A binder for this site on diflavin flavoprotein A 3, from Planctomycetota, has to satisfy several kinds of chemistry at once. Leucines and aromatic rings lie among charged side chains, serines and glycines, many of them in loops, so covering the nonpolar surface risks burying polar groups without a partner.

The target sequence, which may be one domain of the protein, is: MDLASALGRIPSGLFILTARRGEETTGMLASWVMQASFEPPCVTVVLGKDRPVTQWFHEGNVQATINILPEDCREMLSHFGKGFAPDEDAFAGVEVLPVDSDAPVLAKALAYLTGTVREGSIDCGDHEVFSIALDGGATLGDTKPYVHLRKNGLSY

The starting design, a helical minibinder of 94 residues, is: QSELERLKAELRAENEAVLARVEAAIQEVEAKGSTPENDATRKEFEDLFDDIIMAYHEIYQHASSIKQLKAMRKVYDEAKAEFEEALEEYRRNQ

All structures and binding outcomes described here are predicted, not measured. Each design is made from and compared with the parent sequence, meaning the best design up to that point.

The mutation E58D shortens an acidic side chain on binder helix 2. Glu58 has no assignable contacts, because the starting design cannot be placed on the target with confidence. The predicted effect on binding, judged against the parent sequence, is neutral. The placement remains uncertain with Asp58, suggesting that repositioning the carboxylate solves nothing, and the mutation is not kept.

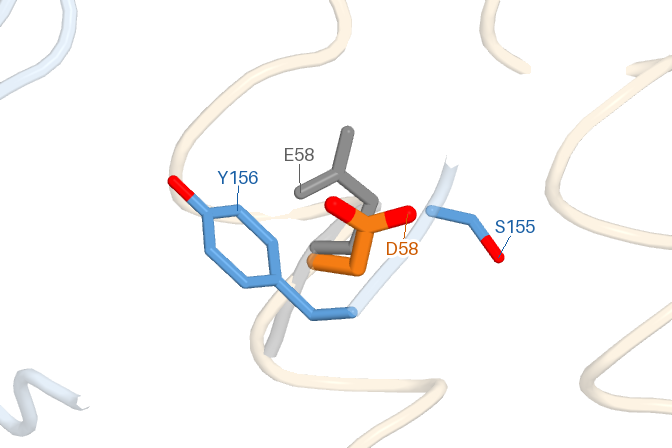
The E58D site with target Ser155 and Tyr156; in close-ups, the old side chain is gray, the new one orange and target residues blue. In every panel, a dashed line is a polar contact in that particular model; the text follows the consensus of the predictions, so the two can differ.

E58H replaces the same unplaced glutamate with an imidazole ring. With this mutation in place, the binder is predicted to bind the target better. The model now settles into a defined complex, where His58 hydrogen-bonds to target Ser155 and lies against both Ser155 and Tyr156. A largely neutral, polar ring probably suits this pairing of a hydroxyl and an aromatic neighbor. E58H is carried forward.

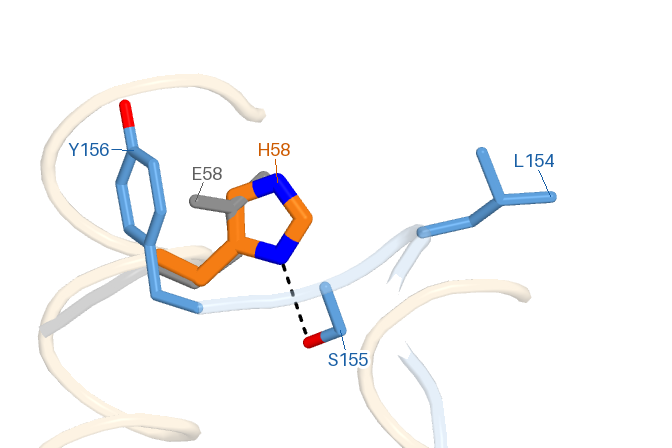
E58H beside target Leu154, Ser155 and Tyr156.

D47F puts an aromatic ring on helix 2, where Asp47 only grazes target Tyr146. The D47F form is predicted to grip the target about as tightly as the parent sequence. Phe47 also makes little contact with Tyr146, although binder Asp50 gains a hydrogen bond to target His148. The ring apparently buries too little surface to matter, and Asp47 stays.

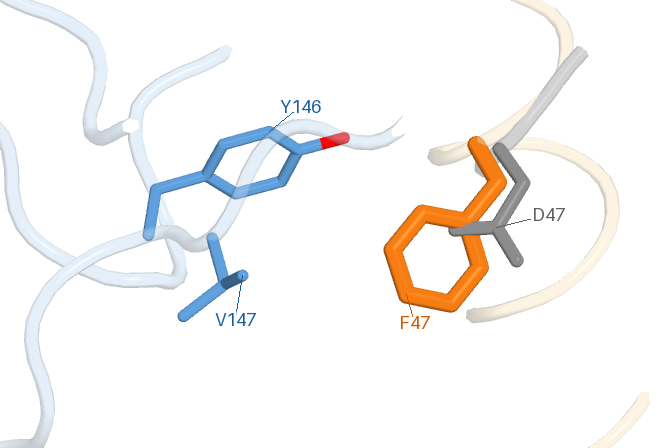
D47F with target Tyr146 and Val147.

Q61A and V75N are made together. Gln61 on helix 2 rests against target Arg51, and Val75 on helix 3 against target Ser155. With this pair, predicted binding improves. Ala61 keeps the Arg51 contact, while Asn75 hydrogen-bonds to Ser155. Binder His57 also meets target Gly81, and binder Ile53 leaves target Ser78. An amide may suit the serine better than valine does, and alanine may ease crowding, but neither mutation can be credited alone. Both enter the parent sequence.

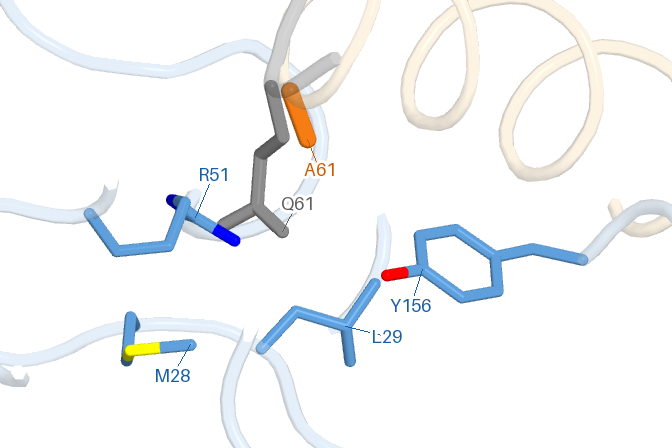
Q61A among target Met28, Leu29, Arg51 and Tyr156.

Y56D changes a helix 2 tyrosine that lies along target Lys82 and hydrogen-bonds to its backbone. The computed effect is a reduction in binding. Asp56 merely brushes target Gly81. Binder Arg12 shifts onto Lys82, giving up its hydrogen bond to the backbone of target Gly83 and its salt bridge with target Glu88. Aspartate seems too short to replace the ring, despite a charge complementary to lysine. Tyr56 is retained.

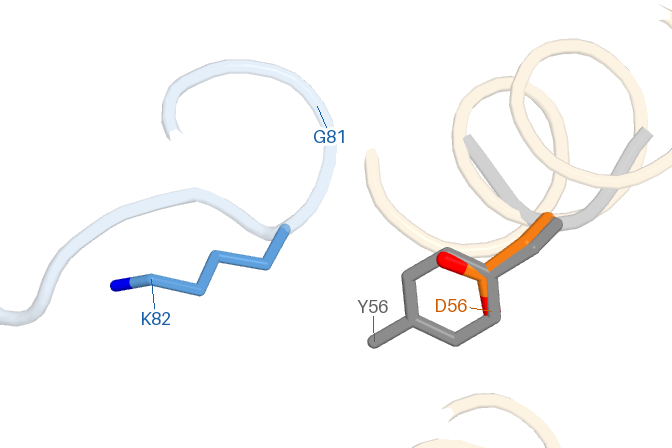
Y56D near target Gly81 and Lys82.

I53V and H58E together alter helix 2, where Ile53 contacts target Leu77 and Gly81, and His58 contacts target Ser155 and Tyr156. With both in place, the binder is expected to bind far worse. Val53 reaches only Leu77, and Glu58 hardly engages Ser155 or Tyr156. Binder His57 also loses Tyr156, and binder His62 loses its hydrogen bond to target His127. The earlier gain from E58H makes its reversal the likelier cause, although this design does not separate the mutations. The pair is discarded.

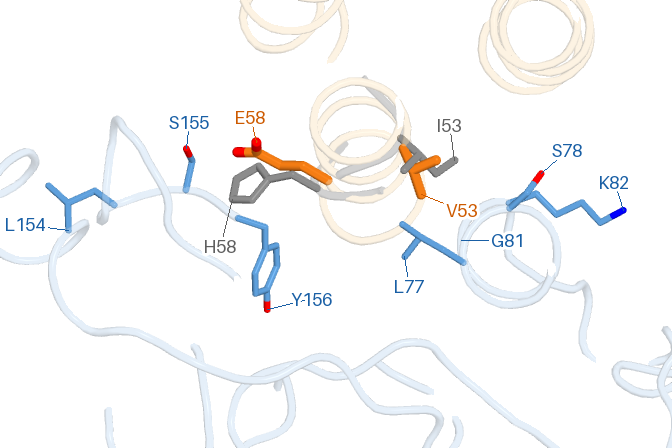
H58E and I53V with target residues including Leu77, Gly81, Ser155 and Tyr156.

Y56R substitutes a long cationic side chain for the tyrosine that covers target Lys82 and bonds to its backbone. This form grips the target less tightly in the prediction. Arg56 still contacts Lys82 and hydrogen-bonds to the backbone of target Gly81 and Lys82. However, binder Ile53 and His57 both lose Gly81, and binder Arg12 loses its bond to target Gly83. As with aspartate, the missing ring may unsettle neighboring contacts, and positive charge beside lysine may add a penalty. The parent sequence stands.

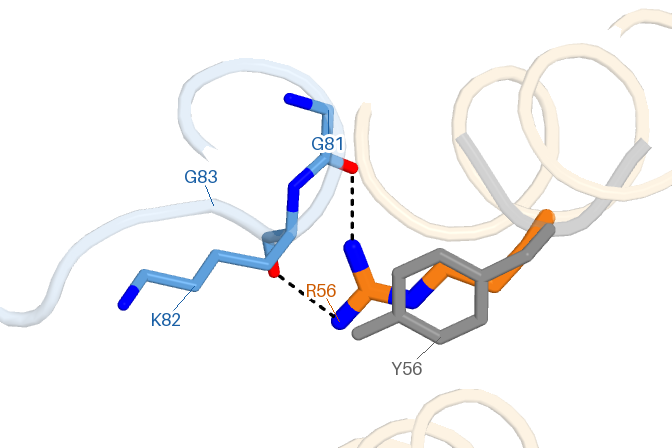
Y56R beside target Gly81, Lys82 and Gly83.

Another design combines I26E and D50S. Ile26 on helix 1 leans on target Arg74, while Asp50 on helix 2 touches target Leu77 and Tyr146 and hydrogen-bonds to the latter. Predicted binding is essentially unaffected. Glu26 forms a salt bridge with Arg74, but binder Glu46 loses its own, so the arginine effectively exchanges partners. Ser50 preserves the Tyr146 hydrogen bond without the packing. Gains and losses may cancel, and neither mutation is kept.

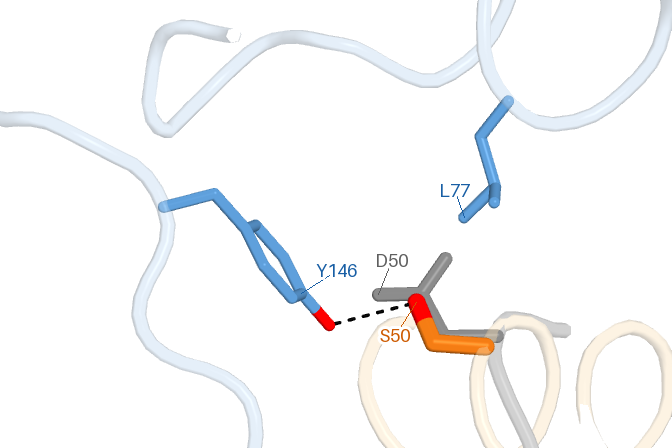
D50S with target Leu77 and Tyr146.

I53R introduces a charge where Ile53 sits against target Leu77 and Gly81. The predicted effect is a large reduction in binding. The binder can no longer be positioned reliably, so no new contacts can be assigned. Arginine is probably too long and polar for this close approach to a target helix that already carries Arg74 and Lys82. The mutation is rejected.

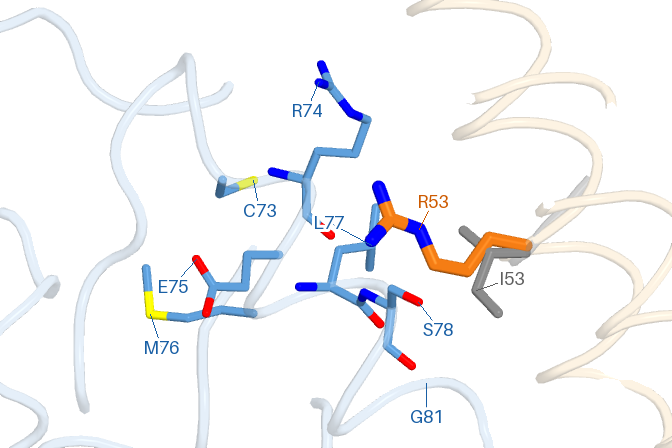
I53R laid onto the earlier design's pose, with target residues including Arg74, Leu77, Ser78 and Gly81.

Y60K replaces a helix 2 tyrosine that covers target Gly83 and hydrogen-bonds to the backbone of target Phe84. With lysine in place, the binder is predicted to bind worse. Lys60 contacts target Lys82 instead, while binder Tyr56 and Arg12 lose their backbone hydrogen bonds to target Lys82 and Gly83, respectively. New contacts, including a salt bridge from binder Glu30 to target Arg74, do not compensate. Glycine leaves the backbone accessible, and a flat ring likely covers it better than a flexible chain. Tyr60 stays.

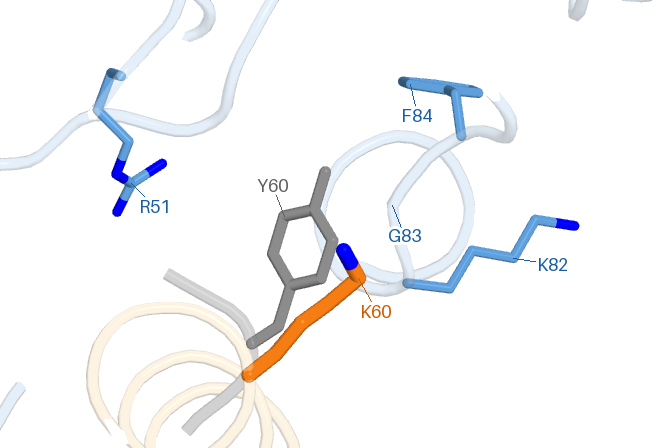
Y60K with target Arg51, Lys82, Gly83 and Phe84.

Y60T offers a short, hydroxyl-bearing side chain in place of the same tyrosine at target Gly83 and Phe84. The Y60T form is modelled as gripping far less tightly. Thr60 makes no persistent contact with the target, and binder Ile53 and His57 lose target Gly81. A hydroxyl appears to be of little use without the ring's reach and surface, and the mutation is dropped.

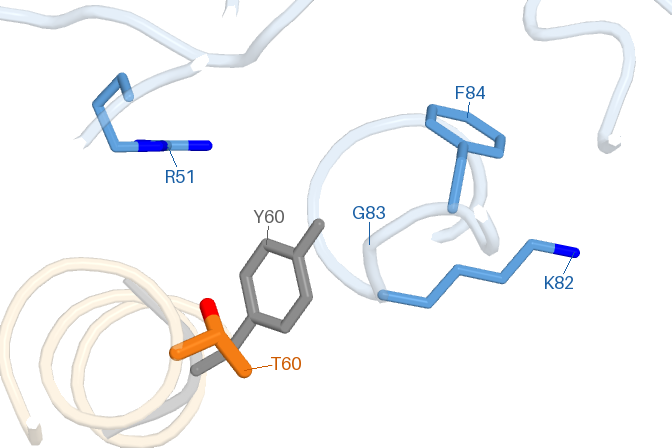
Y60T with target Arg51, Lys82, Gly83 and Phe84.

H58W and Y60I together replace the histidine on target Ser155 and Tyr156 and the tyrosine on target Gly83 and Phe84. Predicted binding suffers severely, and no dependable arrangement of the complex emerges. Tryptophan may be too bulky, while isoleucine lacks both the ring and the hydroxyl of tyrosine. Either or both could be responsible, and neither is adopted.

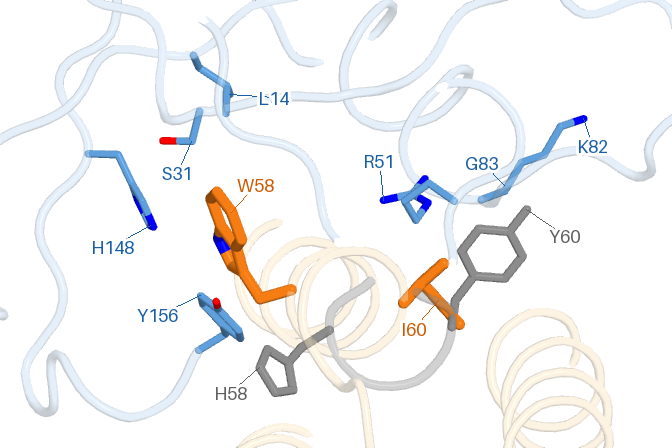
H58W and Y60I with target residues including Arg51, Gly83, His148 and Tyr156.

E46D shortens the helix 2 glutamate that forms a salt bridge with target Arg74. Against the parent sequence, the computed effect on binding is neutral. Asp46 maintains the bridge, and binder Arg12 adds a hydrogen bond to the backbone of target Lys82. The flexible arginine can presumably reach either acid. Glu46 is retained.

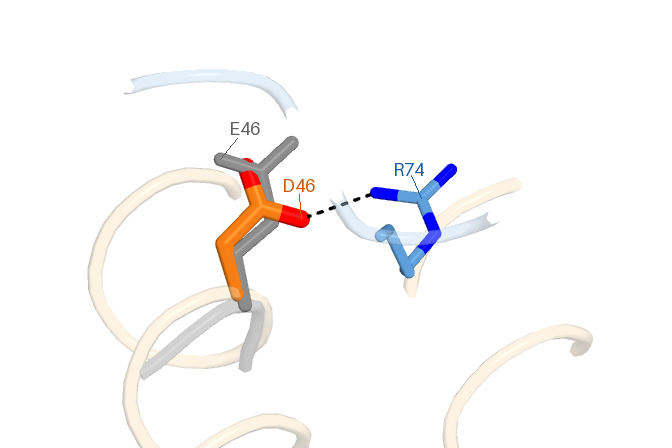
E46D beside target Arg74.

I53V, now alone, removes a methyl group from the isoleucine touching target Leu77 and Gly81. With valine in place, the binder is predicted to bind better. Val53 keeps only Leu77. Binder Arg12 gains packing and a backbone hydrogen bond at target Lys82 while releasing target Glu88, and binder His62 loses its bond to target His127. These exchanges do not clearly explain the gain, though a smaller nonpolar residue may let the helix seat more comfortably. The result further implicates H58E in the earlier double mutant. I53V is carried forward.

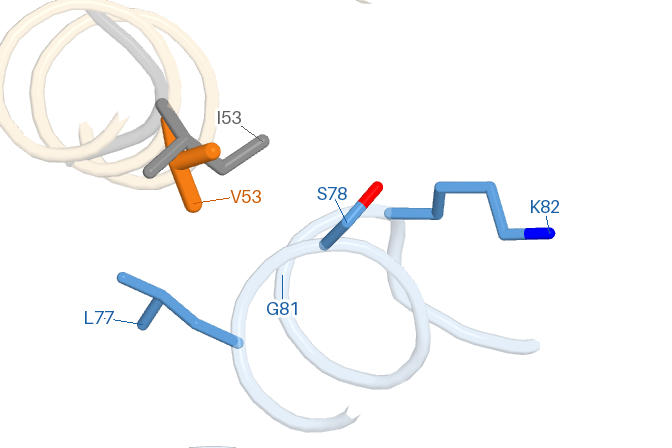
I53V with target Leu77, Ser78, Gly81 and Lys82.

D50T removes the charge from the residue that touches target Leu77 and Tyr146 and hydrogen-bonds to Tyr146. The D50T form is predicted to grip more tightly. Thr50 preserves these interactions and also contacts target His148. Elsewhere, binder Asp47 hydrogen-bonds to Tyr146, binder Met54 reaches target Leu14, and binder His58 hydrogen-bonds to target Ser155. Threonine probably fits this partly nonpolar patch because it supplies a hydroxyl and a methyl group in little space. It joins the parent sequence.

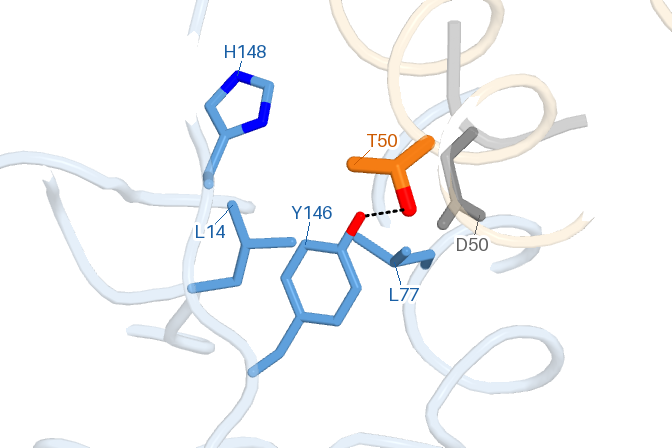
D50T among target Leu14, Leu77, Tyr146 and His148.

T50L makes this position wholly nonpolar, replacing a threonine that contacts target Leu77, Tyr146 and His148 and hydrogen-bonds to Tyr146. Modelled binding suffers. Leu50 keeps the packing and adds target Leu14, but the hydrogen bond disappears. Binder Met54 loses target Leu14 and Leu29, and binder His58 loses its bond to target Ser155. The larger side chain seems to gain contact at its neighbor's expense, and Thr50 is kept.

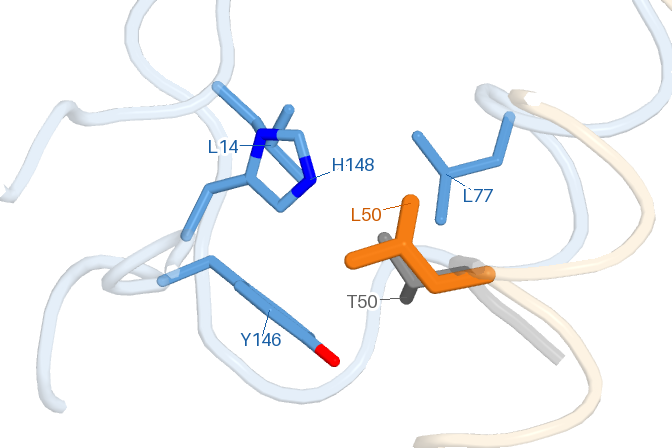
T50L among target Leu14, Leu77, Tyr146 and His148.

T50E places a long acid where threonine bonds to target Tyr146 and fits against Leu77 and His148. The predicted effect is a reduction in binding. Glu50 hydrogen-bonds to both Tyr146 and His148, yet binder Asp47 loses its bond to Tyr146, and binder His58 and Asn75 lose theirs to target Ser155. The extra length may displace the binder enough to spoil more distant interactions. The parent sequence is unchanged.

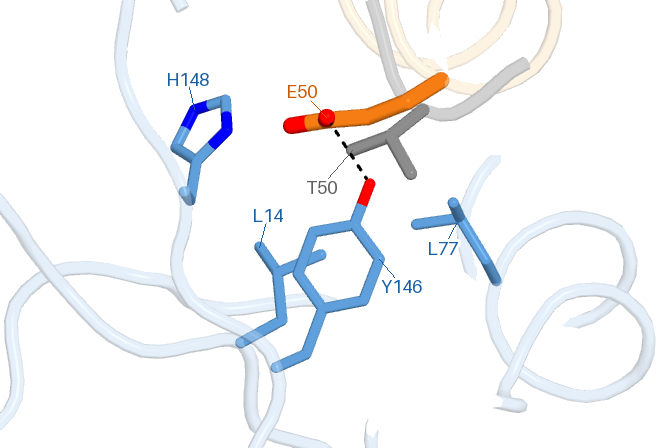
T50E among target Leu14, Leu77, Tyr146 and His148.

H58L removes the imidazole that hydrogen-bonds to target Ser155 and rests on Ser155 and Tyr156. With leucine in place, the binder is expected to bind worse. Leu58 retains only Tyr156, and binder Glu82 on helix 3 no longer lies against target Lys151. Nonpolar contact apparently supplies only part of what histidine provides, so His58 remains.

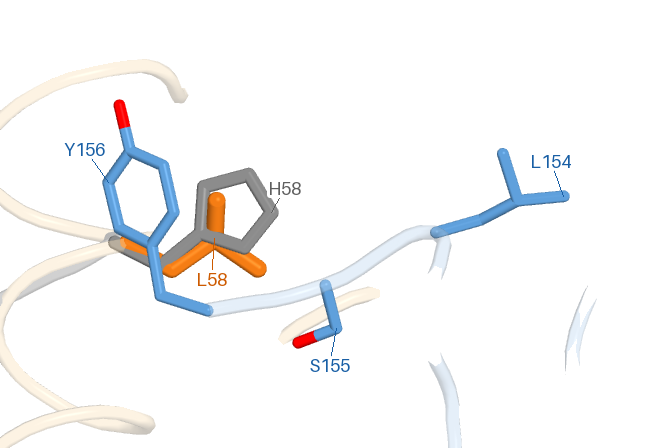
H58L beside target Leu154, Ser155 and Tyr156.

The best design overall carries D50T, I53V, E58H, Q61A and V75N. It has a confidently modelled interface and is predicted to bind far better than the starting design.

Its sequence is: QSELERLKAELRAENEAVLARVEAAIQEVEAKGSTPENDATRKEFEDLFTDIVMAYHHIYAHASSIKQLKAMRKNYDEAKAEFEEALEEYRRNQ

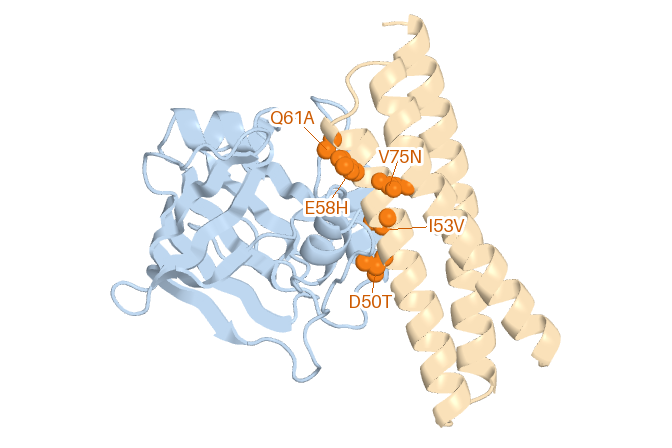
The whole final complex, with the target pale blue, the binder pale orange and side chains that differ from the start as orange spheres.

The predictions favor a binder whose helix 2 carries most of the interface, with compact side chains facing target Leu77. Binder position 50 does best with threonine, which combines packing with a hydrogen bond to target Tyr146, and position 53 with a small nonpolar residue, valine. Polar rings are favored farther along: tyrosines at binder positions 56 and 60 for the target backbone from Lys82 to Phe84, and histidine at 58 for target Ser155 and Tyr156. Binder Ala61 and Asn75 are supported as a pair.

Binder Met54 and His57 both contact target Leu29 and Tyr156 in the final model, although alternatives to them are untested. Around this center, binder Glu23 and Glu46 pair with target Arg74, and binder Glu82 with target Lys151; either acid serves at position 46. The predictions argue against leucine or glutamate at binder position 50, arginine at 53, an acid or leucine at 58, and loss of either tyrosine ring. They also caution against side chains that gain a local contact while disrupting those of their neighbors.